Reshaping an antibody against an Alicyclobacillus glutaredoxin

A protein surface that mixes charged, polar and oily groups poses a problem of compensation: every polar group that a binder takes out of water needs a new partner, while the hydrocarbon beside it needs a close fit. An antibody Fv faced such a surface here, on a glutaredoxin family protein from Alicyclobacillus. All structures and changes in binding described below were computed, not measured.

Target sequence: MSSNPRVVVYSSPTCSDCNAGKKFLTEHNIDYVDHDVSQQSEADALKKLTGKSIVPTFVINDKILYGFAASREEIEGLLLKSRS

Starting antibody: VH: DVQLQESGPSLVKPSQTLSLTCSVTGDSVTAGTWSWIRKFPGNRLEYMGFVSEEDHKYYNPSLKSRISITRDTSKNQYYLDLNSVTTEDTATYYCANEPDDYWGQGTLVTVSA VL: DIVLTQSPATLSVTPGNSVSLSCRASQSVYDGLHWYQQKSHESPRLLIKYANELHSGIPSRFSGSGSGTDFTLSINSVETEDFGMYFCQQPFFANETFGGGTKLEIK

Predicted starting complex, target first:
């Protein structure tokens, strides 16, 4: 059974916090699916999922986290830290 | 008709925790997004954070984990806790709901020794 | 954070005339900009969503325009009940931010 977390990012190409979050994932070799909300269908999907059109939005193992800078410590905990 | 009403202390001493309640009638806190916003003296507005359905949360980084927003669905209420307050936290505090743009009337909280 | 700069800080107008209020973002927010009105001793009231969508119940003399970094709230034929503070907000990029406000007052 795979235990790798599923990571989805809703983002915009010109969003600096989005780009910082995606750079973090890439630098730590974490696979993710990117949904570009500059496309209307993706923006609509994000609003349906969360009730908000805020970017970046991270979905990690069904946990929804808003903003990379705002959620950085929790994202690191979910994706990088070992558990004892 | 959705109505929100803030309640809690109007005076808090520095270093204490500011705790406010938003009571909601006419809709359920189990759906939608439930926010706290504050207005400082001088008319500056600051978005503090929200709790959404399924208990997802967002906190303004400027509040540096001093903030907690929680809800109690059995009472149809949601809460703000702001730890380690200083006089800079003196403001009028509003609870608000998106997407329907419902706001409470606001409650002034003064932080003073 | 995205800084929203509102200008002018104060705008004096005679009722019946039209005005425009400016909000400029430090980086593109696409159409993700809302406008609020706040009168003395009242809570903020949403006027315009997503740059140009008039909120339910708001008079049609209010309109919004712009995208990217440059946004305008227009009030055609200002009425006496329109005096007060006006704030822009971007709710799209975390951290959500407000502009510093424009006071609309009687000339």
């Amino acid at each position: 059974m795979s235990s790798n977390p599923r990571v989805v990012v809703y983002s915009s190409p010109t969003c600096s916090d989005c780009n910082a979050g995606k750079k973090f994932l890439t630098e730590h070799n974490i696979d993710y699916v990117d949904h570009d909300v500059s496309q209307q269908s993706e923006a609509d999907a994000l609003k349906k999922l969360t009730g908000k059109s805020i970017v970046p939005t991270f979905v990690i193992n069904d946990k929804i986290l808003y903003g990379f800078a705002a959620s950085r410590e929790e994202i690191e905990g979910l994706l990088l830290k070992s558990r004892s | 008709d959705v109505q929100l009403q803030e309640s809690g202390p109007s005076l808090v001493k520095p270093s204490q925790t500011l705790s406010l309640t938003c009571s909601v009638t006419g809709d359920s806190v189990t759906a939608g997004t439930w926010s706290w916003i504050r207005k400082f003296p001088g008319n500056r507005l600051e978005y503090m954070g929200f709790v959404s359905e399924e208990d997802h949360k967002y906190y303004n980084p400027s509040l540096k984990s001093r903030i907690s927003i929680t809800r109690d669905t059995s009472k149809n209420q949601y809460y703000l806790d702001l730890n380690s307050v200083t006089t800079e936290d003196t403001a009028t505090y509003y609870c608000a709901n998106e997407p329907d743009d419902y706001w409470g009337q606001g409650t002034l909280v003064t932080v003073s020794a | 954070d995205i800084v929203l700069t509102q200008s002018p800080a104060t705008l004096s107008v005679t009722p019946g005339n039209s005005v425009s209020l400016s909000c400029r973002a430090s980086q593109s927010v696409y159409d993700g900009l809302h406008w609020y009105q706040q009168k003395s001793h009242e809570s903020p009231r949403l006027l315009i969503k997503y740059a140009n969508e008039l909120h339910s119940g708001i008079p049609s003399r209010f309109s919004g325009s712009g995208s990217g970094t440059d946004f305008t709230l227009s009030i055609n034929s200002v009425e006496t009940e329109d005096f007060g503070m006006y704030f822009c907000q971007q709710p799209f990029f975390a951290n959500e931010t407000f502009g510093g406000g424009t006071k609309l007052e009687i000339k």

Antibody residues carry HC or LC, for heavy or light chain, and are numbered sequentially along each chain; unprefixed residues belong to the target. Each mutant was built from, and compared with, the best design so far, called the incumbent.

In the starting model, HC Glu98 and LC Glu96 formed salt bridges with Lys52. The third LC loop paired its backbone with that of Val55, while the second HC loop lay against Ile64, Tyr66 and Ala70.

With HC Y58F, predicted binding stayed about level with the starting design. The ring rested on Tyr66 and Ala70 with or without its hydroxyl, suggesting that this group contributed little. The substitution was not kept.

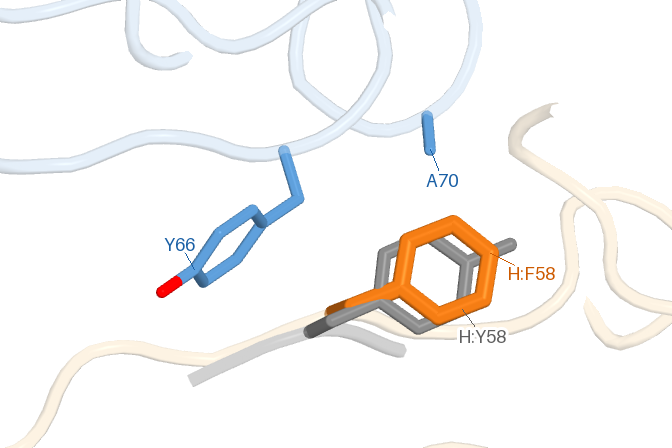
HC Y58F beside Tyr66 and Ala70, with the old side chain in gray, the new one in orange and target residues in blue. Throughout, dashed lines are the polar contacts of just the one model drawn; the discussion ignores those that don't recur across predictions.

The short version for LC A94Q was that binding was expected to worsen. The alanine had touched Ile54 and shared a backbone hydrogen bond with Val55. The mutant could not be placed reliably, so crowding by the longer glutamine was only a possible explanation. Alanine stayed.

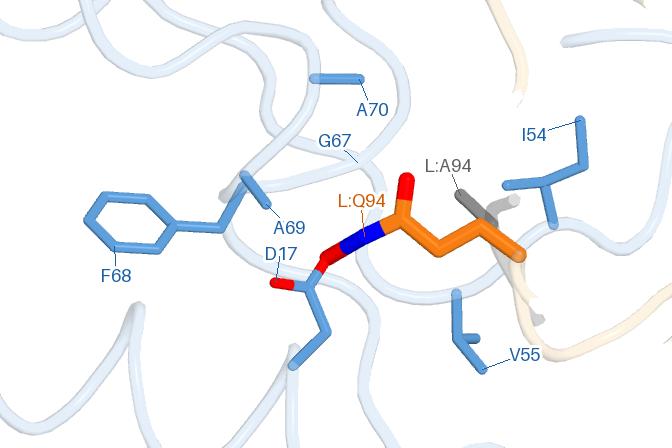
LC A94Q and its target surroundings, including Ile54, Val55 and Gly67.

For this antibody, HC T33V/LC F92L helped predicted binding. HC Val33 replaced a hydroxyl with a methyl near Lys52 and also grazed Gly51. LC Leu92 kept the backbone bond to Val55 and packed against that residue, whereas phenylalanine had leaned on Ser53. Framework residue HC Tyr47 also gained a hydrogen bond to Lys52. Neither substitution could be credited alone, and both entered the new incumbent.

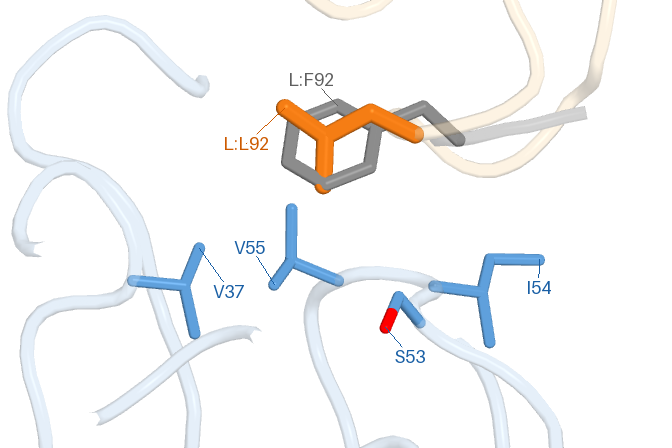
LC F92L with Val37, Ser53, Ile54 and Val55.

Relative to that incumbent, HC F50Y made modelled binding deteriorate sharply. The phenylalanine had sat against Lys52 and Tyr66, and the tyrosine mutant had no dependable pose. Perhaps the added hydroxyl found neither room nor a partner there. It was discarded.

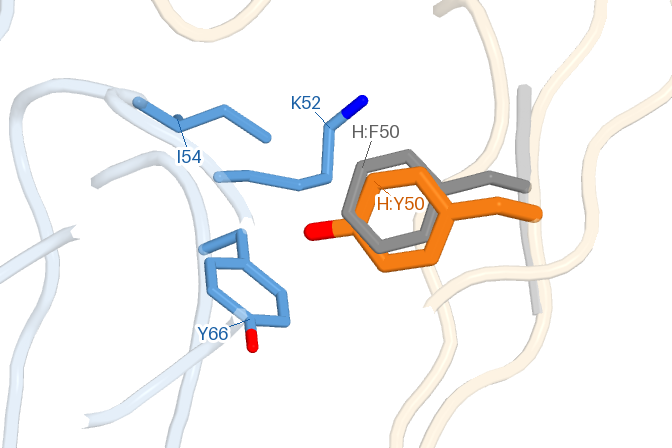
HC F50Y with Lys52, Ile54 and Tyr66.

For LC E96R, the prediction was weaker binding. Glutamate had paired with Lys52 and packed against Ile54; arginine only brushed Ile54, and the HC Tyr47 bond to Lys52 disappeared. The lost charge pairing probably outweighed new LC packing on Ser12, Lys47 and Ser53, and glutamate was retained.

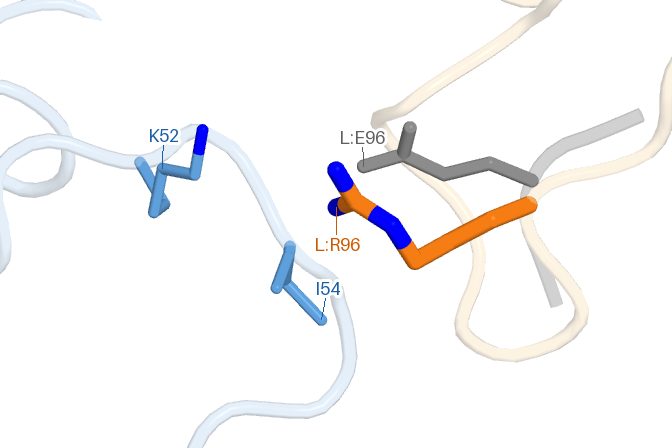
LC E96R with Lys52 and Ile54.

LC F93L greatly hindered computed binding and was dropped. The aromatic ring had covered Ser12, Cys15 and Val55, while the mutant yielded no trustworthy arrangement. Leucine is hydrophobic too, so the ring's size or flat shape seemed to matter.

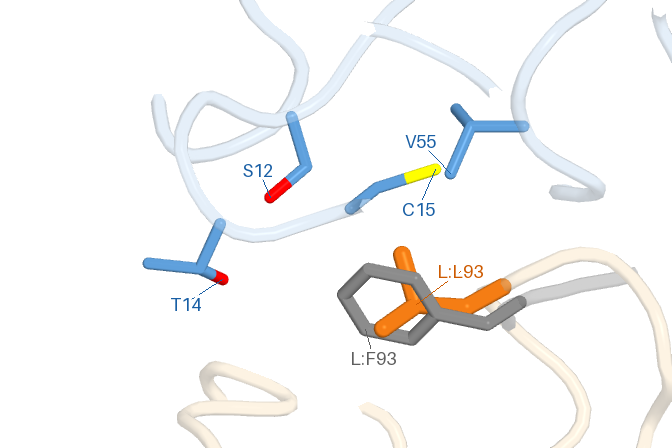
LC F93L with Ser12, Thr14, Cys15 and Val55.

With HC F50R/LC F93S, predicted binding fell far below the incumbent's. This mutant removed the ring on Lys52 and Tyr66 along with the ring over Cys15. No convincing complex emerged, the blame could not be divided, and both phenylalanines stayed.

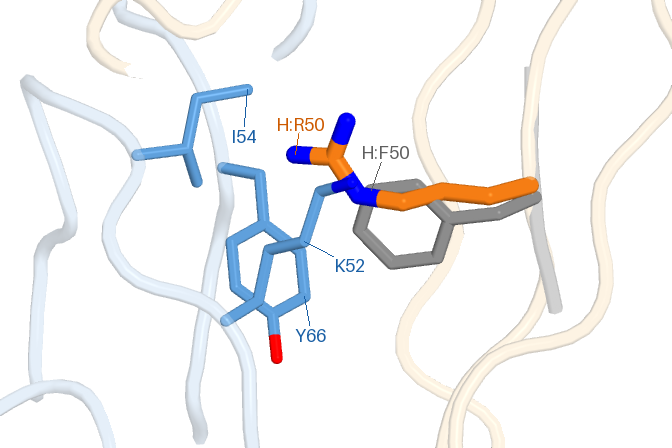
HC F50R laid onto the earlier design's pose, with Lys52, Ile54 and Tyr66.

In short, HC E98Q/LC F93A was expected to bind far worse. Glutamine removed a charge that had paired with Lys52, and alanine cut the ring over Cys15 back to a methyl. Either could have contributed, but the pose was too uncertain to interpret. Neither was kept.

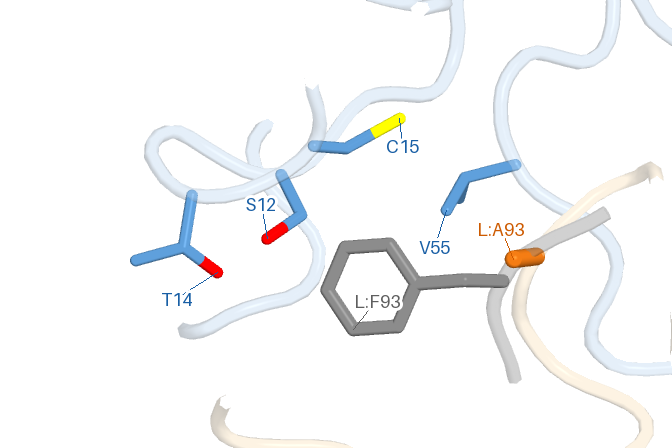
LC F93A with Ser12, Thr14, Cys15 and Val55.

HC H56S/LC L92F was roughly neutral for predicted binding. HC Ser56 touched Tyr66, whereas histidine had touched Ile64. The restored LC Phe92 reached Val37, Ser53 and Val55 with its backbone bond intact. The substitutions might each have done little or might have cancelled out, and the incumbent stood.

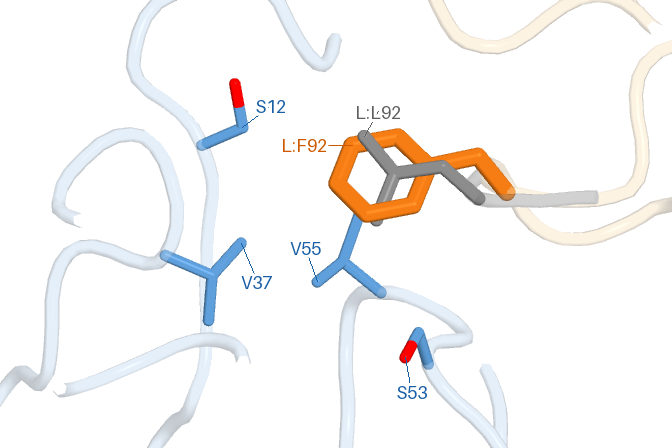
LC L92F with Ser12, Val37, Ser53 and Val55.

Against the incumbent, LC L92Q weakened modelled binding. The backbone bond to Val55 survived, but the packing on that residue did not. Leucine and phenylalanine had both offered a nonpolar surface, which a polar amide probably replaced poorly. Leucine remained.

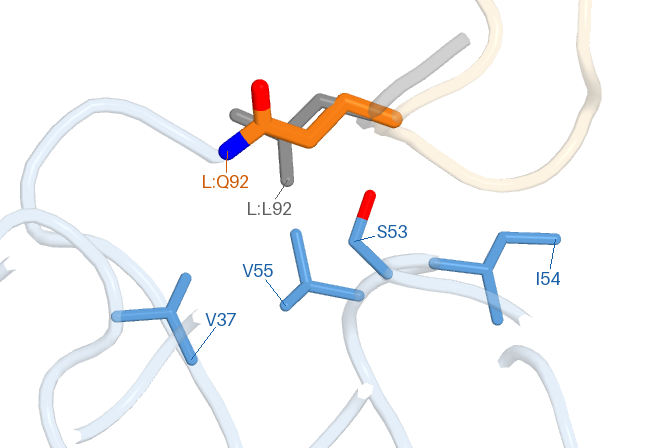
LC L92Q with Val37, Ser53, Ile54 and Val55.

The forecast for HC K57I was better binding, and it became the incumbent. Lysine and isoleucine alike scarcely reached Tyr66, so local contacts did not explain the gain. Elsewhere, LC Tyr30 acquired packing against Ser12.

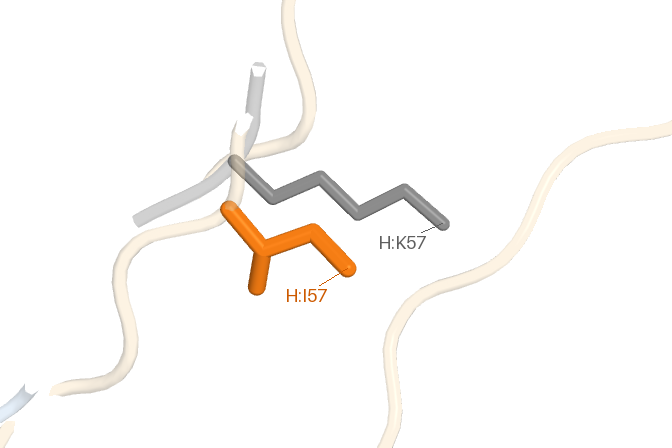
HC K57I, with no target residue close enough to be drawn.

LC E96N severely hindered predicted binding and was rejected. Asparagine is shorter than glutamate and lacks the charge that had met Lys52, and the mutant found no reliable placement. Together with the arginine result, this pointed to a need for the carboxylate, though it did not explain why a neutral residue brought the steeper drop.

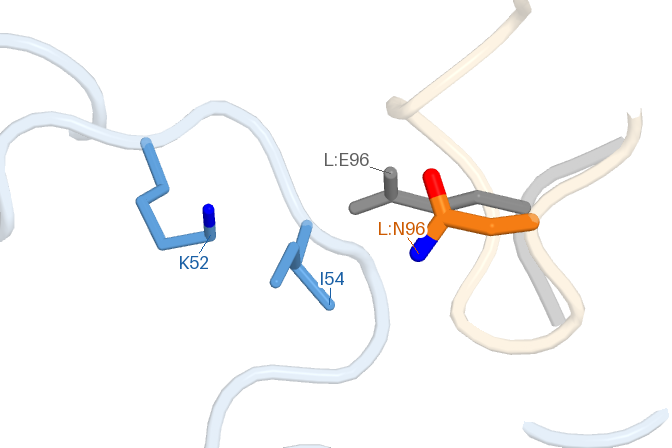
LC E96N with Lys52 and Ile54.

With LC P91V, computed binding improved on the incumbent. Proline had only skimmed Ser53 and Ile54, whereas valine made a backbone hydrogen bond to Ser53. Removing the proline ring frees an amide and relaxes the backbone, which may have allowed this. HC Pro61 gained packing on Ala70 and LC Tyr50 on Ser53, although some contacts with Ser12 and Tyr66 were lost. Valine was carried forward.

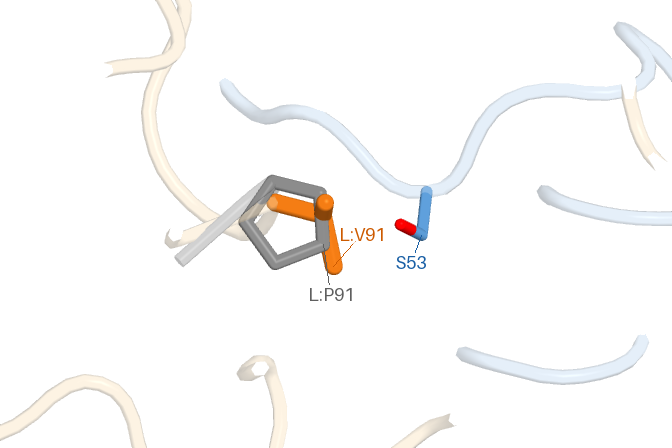
LC P91V with Ser53.

The verdict on HC Y58A/HC E98Q was much weaker predicted binding. Alanine hardly reached Tyr66 and Ala70, where the ring had rested, and glutamine gave up the salt bridge to Lys52. HC Tyr47 and HC Phe50 also lost hold of that lysine, suggesting that its partners depended on one another. The individual costs were unresolved, and the pair was discarded.

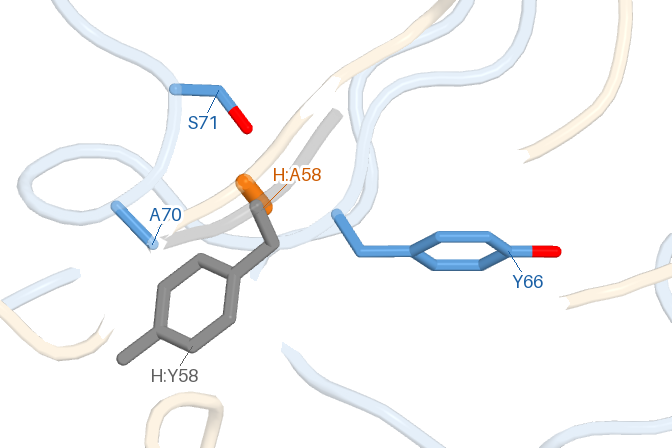
HC Y58A with Tyr66, Ala70 and Ser71, the old binder laid onto the new pose.

HC H56W/LC A94L hindered binding in the model. Tryptophan traded Ile64 for Leu65, Tyr66 and Ala70 and hydrogen-bonded to Ser71, while LC Asp31 gained a salt bridge with Lys47. However, LC Leu94 packed on Ile54 and Tyr66 without the backbone bond to Val55, and HC Tyr58 came off Tyr66. The added bulk apparently displaced more useful interactions than it created, and the incumbent held.

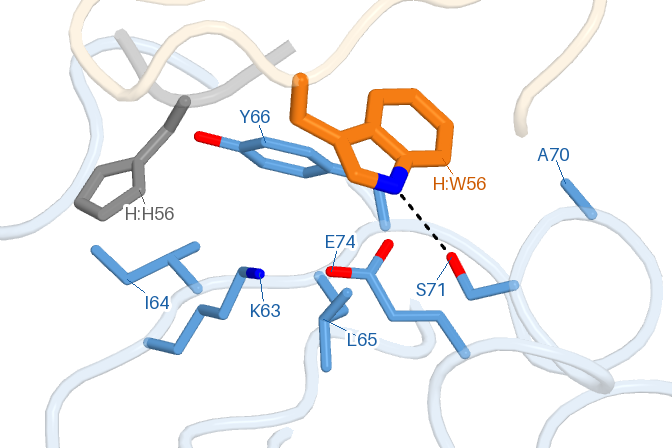
HC H56W with target residues including Ile64, Leu65, Tyr66, Ala70 and Ser71.

With HC H56S alone, predicted binding improved. Serine kept the histidine's packing on Ile64 and added a hydrogen bond to its backbone, plausibly because a small hydroxyl could approach the strand closely. HC Phe50 gained contact with Ile54 and LC Tyr30 regained its bond to Ser12, while HC Pro61 left Ala70. Serine was adopted. Its earlier neutral showing had come alongside LC L92F and in a different background, either of which could have masked a benefit.

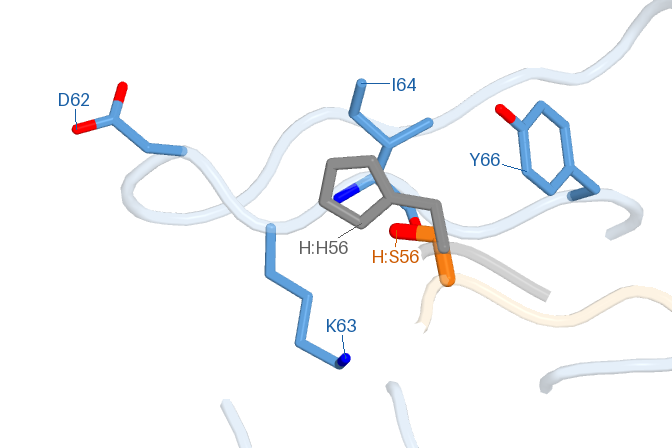
HC H56S with Asp62, Lys63, Ile64 and Tyr66.

In brief, HC F50M/LC Y30F was expected to bind much less well. Methionine still met Lys52 and Tyr66 but missed Ile54. LC Phe30 stayed on Ser38 but lost the hydrogen bond to Ser12, and the LC Tyr50 bond to Ser53 also vanished. Any of these losses could have mattered, and neither substitution was retained.

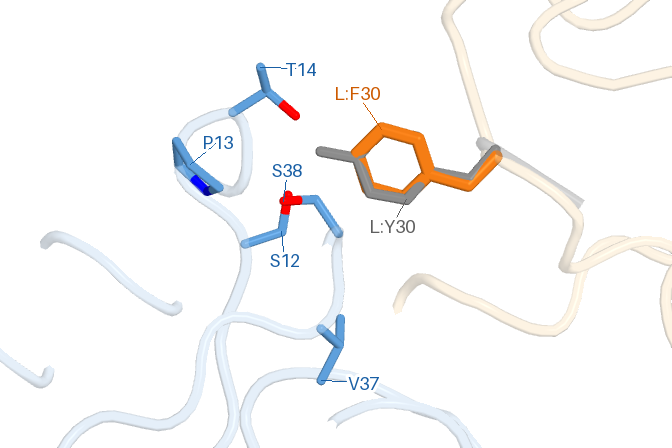
LC Y30F with Ser12, Pro13, Thr14, Val37 and Ser38.

For this antibody, LC V91I hindered predicted binding. The backbone bond to Ser53 persisted and LC Phe93 gained packing on Val55, but LC Tyr50 lost its bond to Ser53 and HC Ser56 its packing on Ile64. The extra carbon may have nudged the wider interface out of position. Valine stayed.

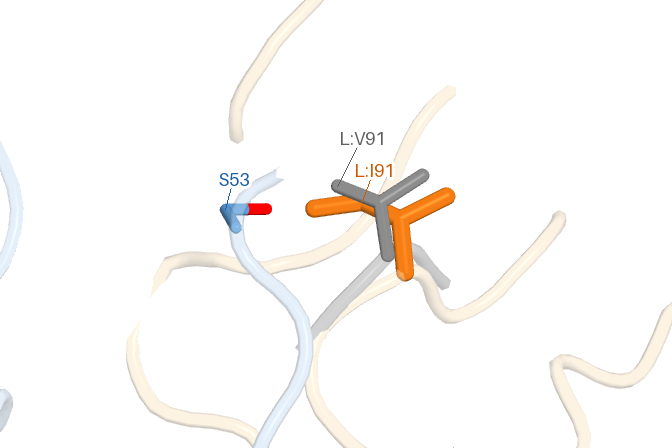
LC V91I with Ser53.

The best design overall combined HC T33V/H56S/K57I with LC P91V/F92L. It was predicted to bind far better than the starting antibody, and its interface was modelled with confidence.

Final sequence: VH: DVQLQESGPSLVKPSQTLSLTCSVTGDSVTAGVWSWIRKFPGNRLEYMGFVSEEDSIYYNPSLKSRISITRDTSKNQYYLDLNSVTTEDTATYYCANEPDDYWGQGTLVTVSA VL: DIVLTQSPATLSVTPGNSVSLSCRASQSVYDGLHWYQQKSHESPRLLIKYANELHSGIPSRFSGSGSGTDFTLSINSVETEDFGMYFCQQVLFANETFGGGTKLEIK

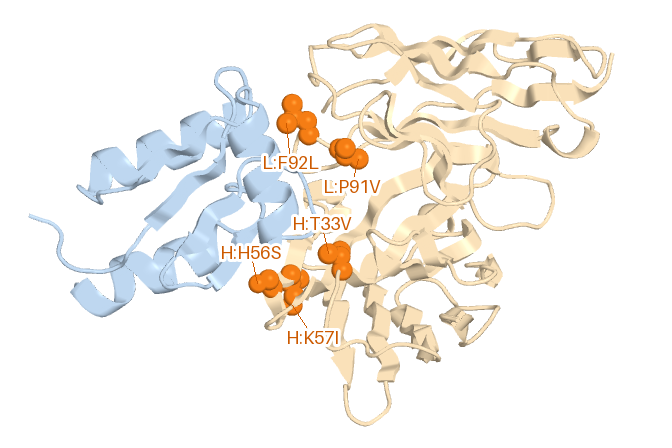
The whole final complex, with the target in pale blue, the antibody in pale orange and side chains that differ from the start as orange spheres.

The predictions favored a binder that surrounded Lys52 with carboxylates at LC 96 and probably HC 98, a hydroxyl from HC Tyr47 and a plain phenyl ring at HC 50. Along Ser53 to Val55, they favored backbone hydrogen bonds from a loop carrying valine at LC 91, a nonpolar residue at LC 92 and a small alanine at LC 94, with LC Phe93 covering Cys15. Toward Ile64 and Tyr66, they favored serine at HC 56 and accepted tyrosine or phenylalanine at HC 58. HC Ile57 helped for unclear reasons, while support for HC Val33 and the LC Tyr30 hydroxyl came only from paired substitutions. The changes to avoid, by these predictions, were removing the negative charge around Lys52, replacing the phenyl rings at HC 50 and LC 93, putting an amide at LC 92, and going bulkier than valine at LC 91 or alanine at LC 94.